# A nanobody against a Pseudoalteromonas DUF3019 protein

The starting design was a nanobody modelled against a DUF3019 domain-containing protein, or possibly one domain of it, from an unclassified Pseudoalteromonas.

Target sequence: MTKIMKIKKINNKNIITSLIAMVILFSTKLYAEPNEAILTLEVDPEQCVSIVQGDDCYVDVKISWLSKKSHDYCLFTSQQSKPLQCWNNLAQGQLTKEFVSNENITFYLKRNPSKKIVAEEVLEMAWVYKNNGRSHASWRMF

Starting nanobody: EVQLVESGGGVVQPGGSLRLSCVASRITVDDSVMAWYRQTPGNQRDWLATIIIDDHIIYADSVKGRFTVSRDNAKNTVYLQMNSLRPEDTALYYCRDKDNKYWGQGTLVTVSS

Here is the predicted structure of the unmutated complex.
Amino acid sequence: MTKIMKIKKINNKNIITSLIAMVILFSTKLYAEPNEAILTLEVDPEQCVSIVQGDDCYVDVKISWLSKKSHDYCLFTSQQSKPLQCWNNLAQGQLTKEFVSNENITFYLKRNPSKKIVAEEVLEMAWVYKNNGRSHASWRMF
Amino acid sequence: EVQLVESGGGVVQPGGSLRLSCVASRITVDDSVMAWYRQTPGNQRDWLATIIIDDHIIYADSVKGRFTVSRDNAKNTVYLQMNSLRPEDTALYYCRDKDNKYWGQGTLVTVSS
Repeated sequence: MTKIMKIKKINNKNIITSLIAMVILFSTKLYAEPNEAILTLEVDPEQCVSIVQGDDCYVDVKISWLSKKSHDYCLFTSQQSKPLQCWNNLAQGQLTKEFVSNENITFYLKRNPSKKIVAEEVLEMAWVYKNNGRSHASWRMF
Repeated sequence: EVQLVESGGGVVQPGGSLRLSCVASRITVDDSVMAWYRQTPGNQRDWLATIIIDDHIIYADSVKGRFTVSRDNAKNTVYLQMNSLRPEDTALYYCRDKDNKYWGQGTLVTVSS
């Protein structure tokens, strides 16, 4: 398992600024295996924040992907079986769409015809106040 | 109309195991995004796991490593294997067809000594 990636989440709270982090991410994702053709799958924003836990969160999300070589790709979510969009013989793609959810949405990119999942990213649902009816507010800030 | 029937709930001691079944009618579980949820009284349903086409499975952090989802396409059934059960796993467990937005009626799991 090649991954230096975890570093990455590693204590990088204050260490890595912008451009260097992007270079490291590209490097670690790319020197793996022939089946690791995807350079990036980005979900922007990475979180959707609602006021109260469990409420539907509404967000316009831009999903972008880039690969080393052109292939047929389809983008899927954990919410439905049908793809959101497919691209034929392309090395990059982008989709912007509104999502409404109270649970995390996983996006994953499949390469055709093999149907192999080649990248995966999560839109995280977060909240300011926990929905437990207590006087103590408990919340998750990003 | 889609029907989802959960079964396999019951009473177990902490540390025990149960396997829940969700038998589907009028859909094919192989072609659907299926998920497991649970609900305690007075609370919203909590998502536990989703099985996507081609048997890729996503778990909630709270159950990862203890719960396993699988399916048997010949029986048109999705399973939730629950191991190392804890009292806080006590809940009504639901199966959902996320494509058609149908819920089962639930099966009760009680974990108590």

Residues are numbered sequentially along each chain, not by an antibody scheme. All structures and binding effects described here were computed, and none was measured.

The nanobody's CDR2 lay across the target's strands and a neighbouring loop. Its Ile52 rested on target Tyr108 and its Ile58 on Thr106, while Asp54 formed a salt bridge with target Lys110. Binder His56 touched Ile117 and hydrogen-bonded to Glu120.

CDR1 and CDR3 held the target loop running from Ser78 to Ser81. Binder Val33 and Asp99 lay against Gln80 and Ser81, and Lys98 reached Ser78, Gln79 and Glu103. From the framework, Tyr37 hydrogen-bonded to target Glu103, and Gln44 touched target Gly54.

## CDR2 and CDR3 at the strands and adjoining loops

With D54W, the nanobody was predicted to bind more tightly. Asp54 had paired with target Lys110, whereas tryptophan lay against Phe76, Lys110 and Lys115. A broad ring can cover both an aromatic neighbour and the hydrocarbon stems of lysines, which probably outweighed the lost salt bridge. This variant became the best design so far.

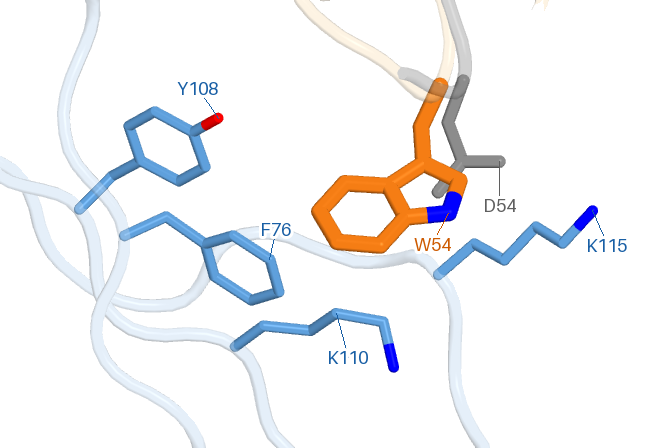
D54W beside target Phe76, Tyr108, Lys110 and Lys115, with the old side chain gray, the new one orange and target residues blue, as in all close-ups. Each close-up shows one of several predicted models, with close polar atoms joined by dashes; the text follows the consensus of the predictions, so the two can differ.

Predicted affinity was far lower for I52A/I53F/K98Y, and the model could not place this variant reliably. In the best design so far, Ile52 touched target Tyr108, Ile53 touched Phe76, and Lys98 paired with Glu103. The replacements shrank the first side chain, enlarged the second and removed the charge of the third, so no single cause could be identified.

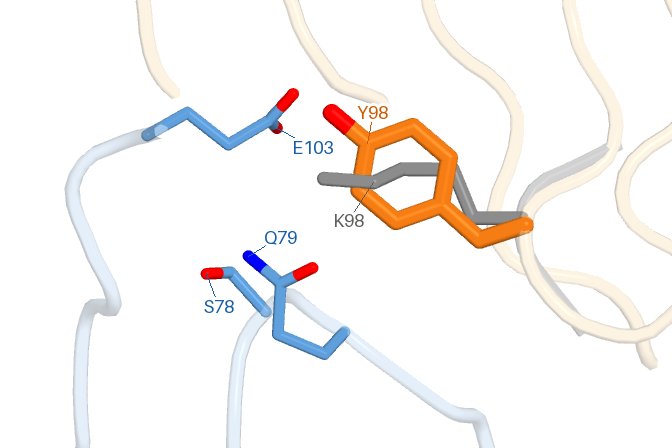
K98Y laid onto the earlier pose, near target Ser78, Gln79 and Glu103.

I53E/K98I/D99N was a much poorer predicted binder, also without a dependable pose. It put a charge where Ile53 had met target Phe76 and removed the lysine that paired with Glu103. It also neutralized Asp99, which had hydrogen-bonded to the backbone and side chain of target Ser81. Any of these could have contributed.

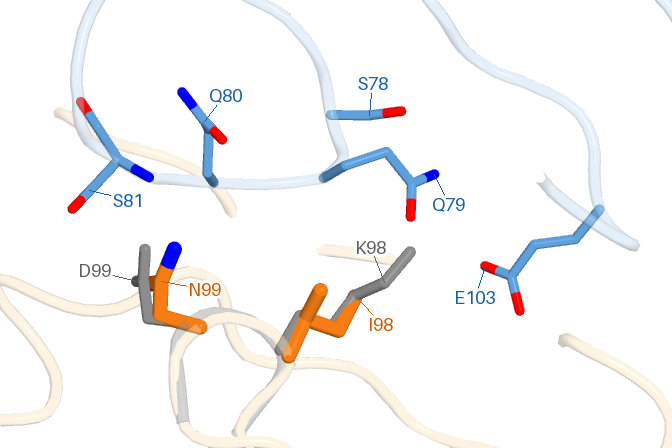
K98I/D99N laid onto the earlier pose, near target Ser78 to Ser81 and Glu103.

I53T alone lowered predicted affinity. The smaller, more polar threonine left target Phe76 and only grazed Lys110 and Ile117, and the nanobody shifted. Binder Ile52 gained contact with Ser78 and Thr106, and His56 settled against Glu120, but Trp54 lost Phe76, Lys110 and Lys115. In this background, Ile53 seemed to help keep the tryptophan seated.

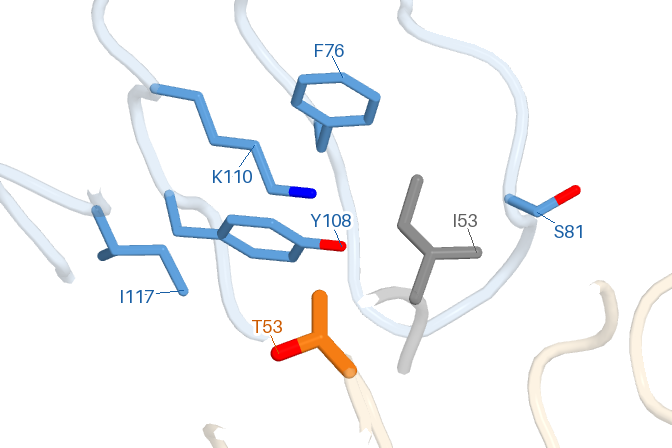
I53T with target Phe76, Ser81, Tyr108, Lys110 and Ile117.

The variant D31Q/I52W/I53W was predicted to bind far more weakly, and its position was uncertain. Binder Asp31 had hydrogen-bonded to target Ser81 through its backbone, which glutamine could in principle also do. Crowding seemed a likelier explanation, since bulky rings replaced the isoleucines against Tyr108 and Phe76, but the replacements were not tested separately.

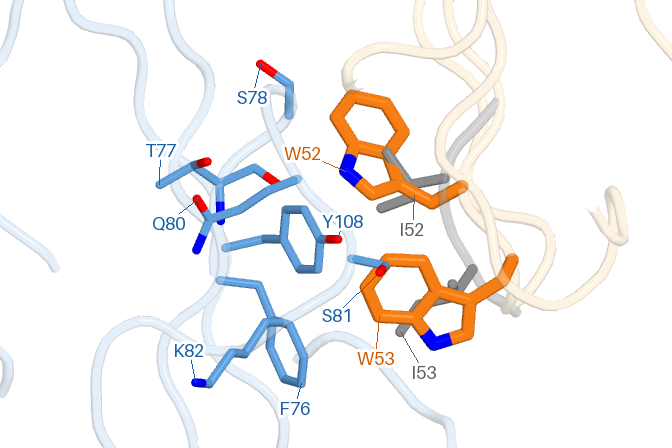
I52W/I53W laid onto the earlier pose, near target Phe76, Ser78, Ser81 and Tyr108.

## Around target Tyr108 and the Ser78 to Ser81 loop

I52N on its own gave a much poorer predicted binder. It exchanged the nonpolar side chain against target Tyr108 for an amide. With no reliable pose to inspect, the inference was only that, in these surroundings, asparagine did not make up for the isoleucine's packing.

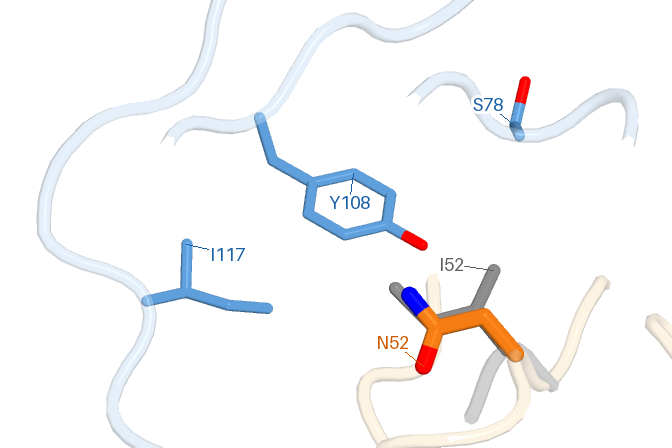
I52N laid onto the earlier pose, near target Ser78, Tyr108 and Ile117.

For I52L/I58M/D99H, predicted affinity fell steeply and no trustworthy complex emerged. The CDR2 replacements kept nonpolar side chains where the isoleucines had met target Tyr108 and Thr106, though with different shapes. D99H was the larger chemical change, removing the carboxylate beside target Ser81, but its share of the loss was unknown.

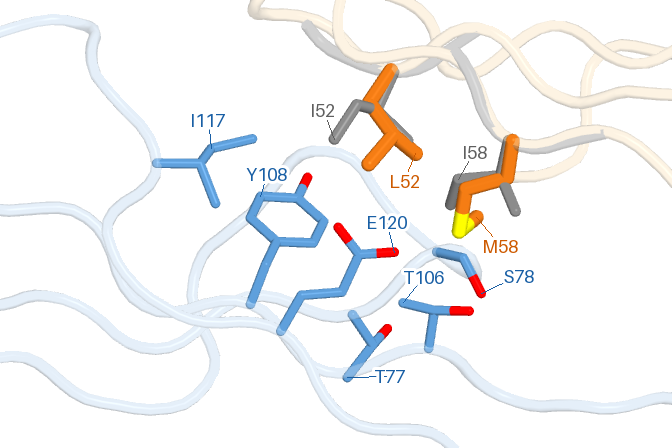
I52L/I58M laid onto the earlier pose, near target Thr106, Tyr108, Ile117 and Glu120.

I52T was predicted to bind much more weakly and could not be positioned with confidence. Threonine keeps isoleucine's branching but is shorter and carries a hydroxyl. Branching alone therefore appeared insufficient to preserve the fit against target Tyr108.

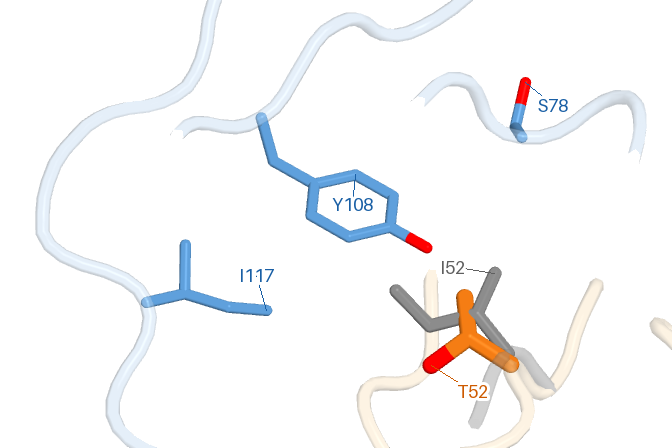
I52T laid onto the earlier pose, near target Ser78, Tyr108 and Ile117.

Predicted affinity was also far lower with I52L/I58V/K98V, although this variant did yield a pose. Leu52 still touched target Tyr108, and position 58 moved from Thr106 to Tyr108. Val98 kept contact with target Gln79 but could not form the salt bridge to Glu103. Elsewhere, binder Ile53 gained Ser81 and Trp54 lost Lys115. The missing charge pair was a plausible, though unisolated, cause.

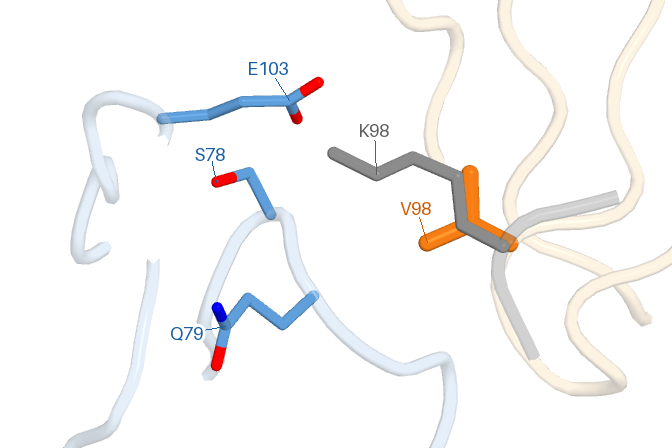
K98V with target Ser78, Gln79 and Glu103.

The single replacement D99K made a far poorer predicted binder, with no well-defined placement. Asp99 had nestled against target Gln80 and Ser81, hydrogen-bonding to the latter. Lysine is longer, oppositely charged and unable to accept hydrogen bonds through its side chain, so this site probably favored a compact acceptor.

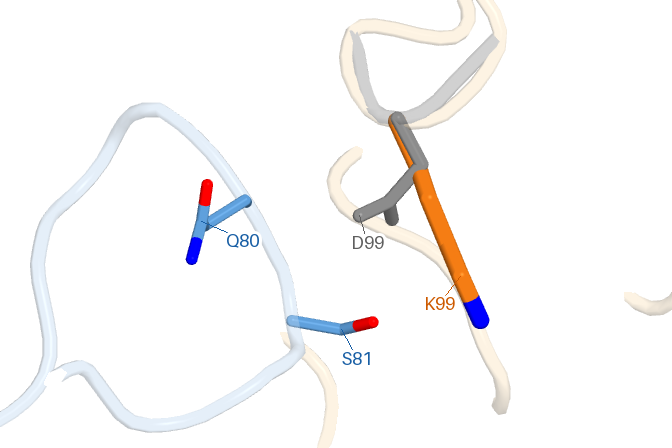
D99K laid onto the earlier pose, near target Gln80 and Ser81.

I53L/K98R/D99I sharply reduced predicted affinity and left the pose unresolved. Leucine kept a nonpolar group at the position facing target Phe76, and arginine kept the charge needed for Glu103. Isoleucine at 99, however, could offer Ser81 no side-chain hydrogen bond. The milder-looking replacements could not be assumed harmless either.

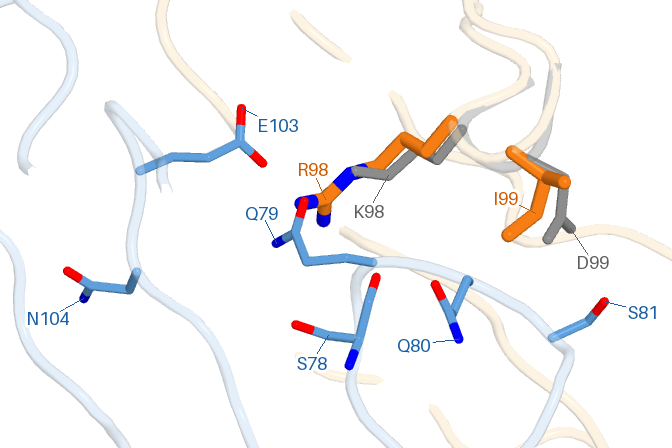
K98R/D99I laid onto the earlier pose, near target Gln79, Gln80, Ser81 and Glu103.

With H56R/I58A/K98Q, the nanobody was predicted to bind far more weakly, again with no reliable orientation. His56 had touched target Ile117 and hydrogen-bonded to Glu120, so arginine might have suited that acidic neighbour. Any such benefit may have been swamped by shortening the side chain over Thr106 and removing the charge facing Glu103.

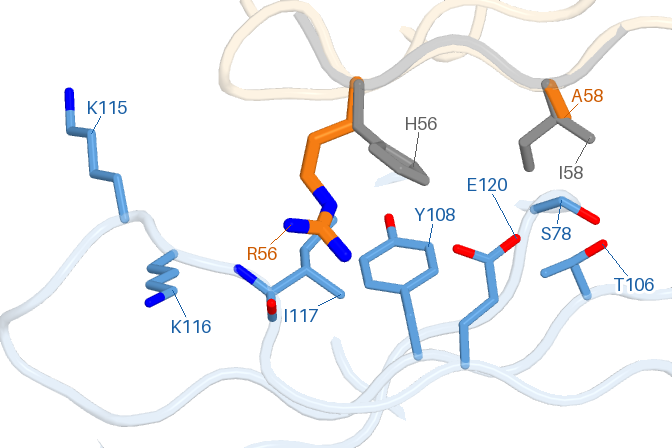
H56R/I58A laid onto the earlier pose, near target Thr106, Tyr108, Ile117 and Glu120.

## CDR1 and its neighbours at the interface

V33I/I52P/K98I was a much poorer predicted binder whose placement remained uncertain. Isoleucine added bulk where Val33 had met target Gln80 and Ser81. Proline constrained the CDR2 backbone near Tyr108, and K98I removed the partner of Glu103. The individual effects could not be separated.

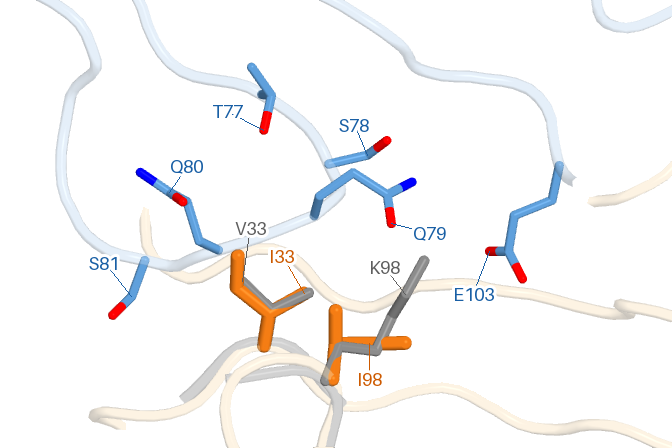
V33I/K98I laid onto the earlier pose, near target Ser78 to Ser81 and Glu103.

V33N alone gave far lower predicted affinity and no convincing pose. Although target Gln80 and Ser81 are polar, Val33 had met them through packing. Its compact, nonpolar shape may have suited the space better than an amide needing hydrogen-bond partners.

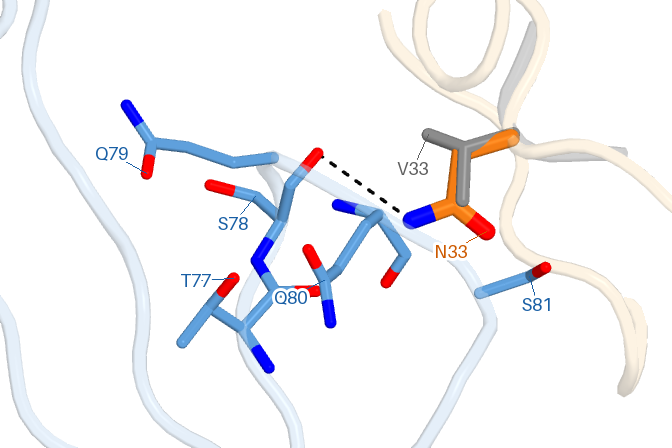
V33N laid onto the earlier pose, near target Thr77 to Ser81.

D31E/I53T/I58W was predicted to bind more tightly. Ile58 had touched only target Thr106, but Trp58 spread across Ser78, Thr106, Tyr108, Ile117 and Glu120. It hydrogen-bonded to Glu120, while binder His56 lost its own bond to that residue. Glu31 and Thr53 merely brushed target Ser81, giving up a backbone hydrogen bond and the Phe76 contact, respectively.

The large ring with its hydrogen-bond donor was the likeliest source of the gain, particularly as I53T alone had been unfavorable, but no variant isolated it. All three replacements were carried forward in the new best design so far.

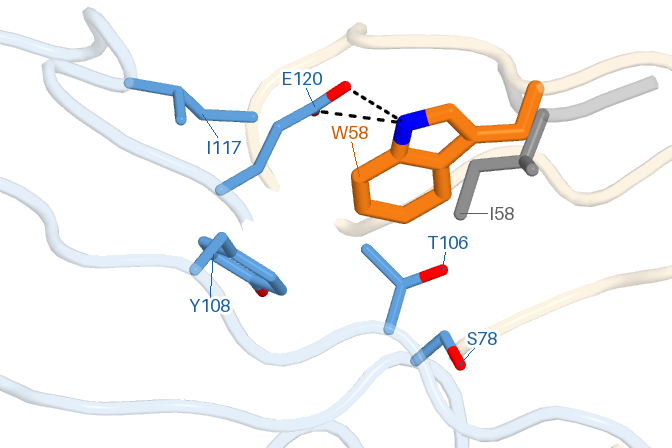
I58W with target Ser78, Thr106, Tyr108, Ile117 and Glu120.

## The Glu103 and Tyr108 sites

On this background, K98R was a far poorer predicted binder and had no dependable pose. Lys98 had lain against target Gln79, hydrogen-bonded to it and formed the salt bridge with Glu103. Since arginine kept the positive charge, lysine's slimmer shape or the placement of its charge probably mattered too.

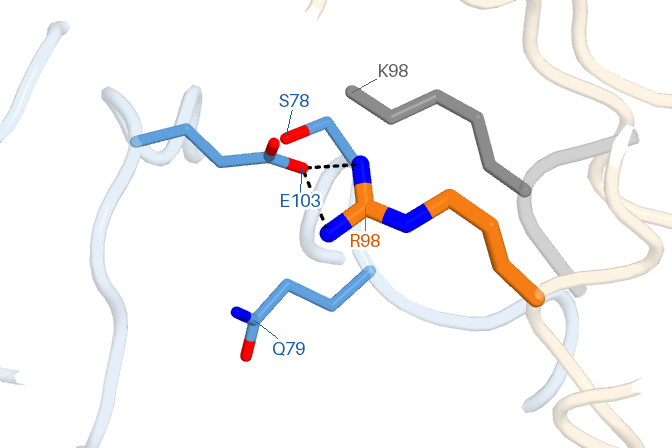
K98R laid onto the earlier pose, near target Ser78, Gln79 and Glu103.

Predicted affinity was higher with S32H/I52N/K101G, which became the best design so far. Asn52 hydrogen-bonded to target Tyr108, where isoleucine had only packed. Position 32 grazed Ser81 both before and after, and position 101 had no consistent target contact. Elsewhere, binder Trp54 gained a hydrogen bond to the Lys115 backbone, Arg96 paired with Glu103, and Gln44 touched target Gln53. Trp58 lost its packing against Ser78, Thr106 and Glu120.

I52N had been strongly unfavorable earlier, so its effect appeared to depend on context. Thr53 and Trp58, or the replacements at 32 and 101, may have let the amide reach the tyrosine. The gain could be credited only to the combination.

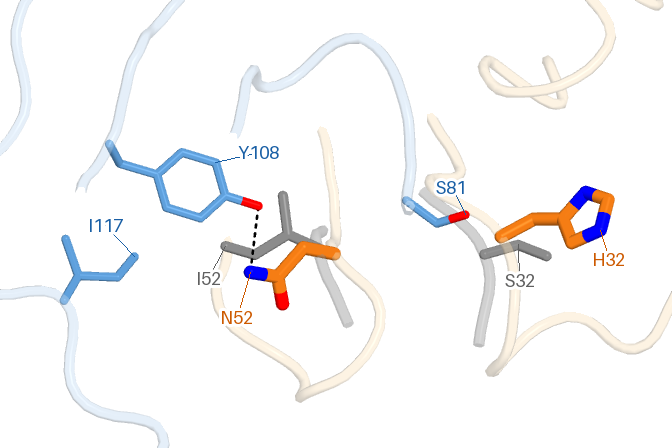
S32H/I52N with target Ser81, Tyr108 and Ile117.

E31D/N52I/W54D, which restored three starting residues, was predicted to bind much more weakly and could not be placed reliably. It removed the Asn52 amide that bonded to target Tyr108, and the Trp54 ring that covered Phe76, Tyr108, Lys110 and Lys115. Glu31 had been bonding to Ser81 through its backbone, so its side chain probably mattered less. The loss agreed with the earlier benefit of D54W, without isolating it.

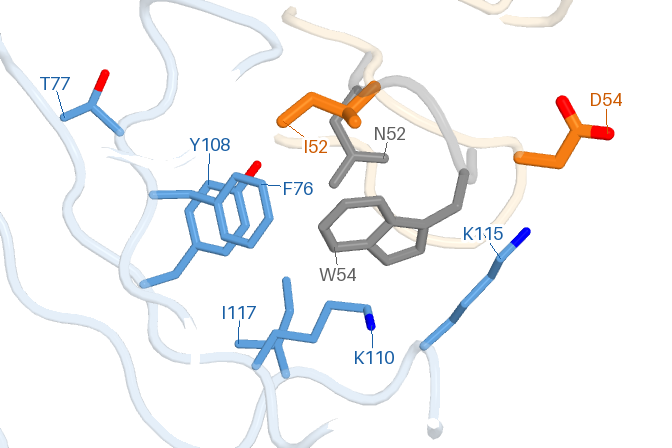
N52I/W54D laid onto the earlier pose, near target Phe76, Tyr108, Lys110 and Lys115.

## The whole interface

The best design overall carried D31E/S32H/I52N/I53T/D54W/I58W/K101G. It had a confidently modelled interface and was predicted to bind far more tightly than the start.

Final nanobody: EVQLVESGGGVVQPGGSLRLSCVASRITVDEHVMAWYRQTPGNQRDWLATINTWDHIWYADSVKGRFTVSRDNAKNTVYLQMNSLRPEDTALYYCRDKDNGYWGQGTLVTVSS

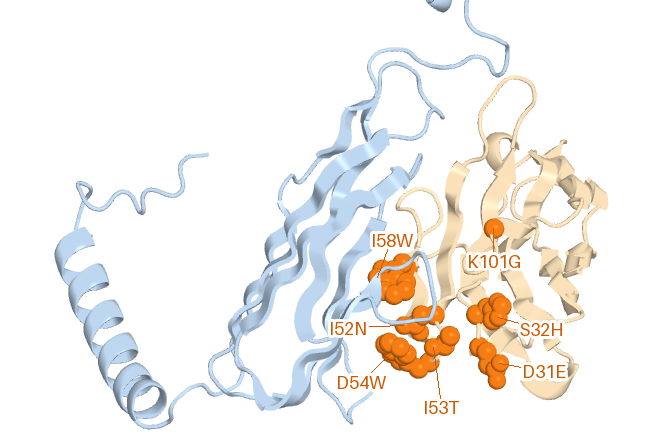
The final complex, with the target pale blue, the binder pale orange and the side chains that differ from the start as orange spheres.

On the target's strands, the predictions favored large aromatic side chains. Binder Trp54 covered Phe76, Tyr108 and the nearby lysines, and was the only replacement to help by itself. Trp58 lay against Tyr108 and Ile117 and hydrogen-bonded to Glu120, with His56 also touching Ile117. Asn52 and Thr53 were accommodated in combination with other replacements, but each was unfavorable when introduced alone.

At the target's loops, the predictions favored the original residues: a small nonpolar Val33 against Gln80 and Ser81, a hydrogen-bonding Asp99 at Ser81, and Lys98 between Gln79 and Glu103, which binder Tyr37 and Arg96 also engaged. They argued against asparagine at 33, lysine at 99 and even arginine at 98. Every variant that replaced any of these three residues was a much poorer predicted binder.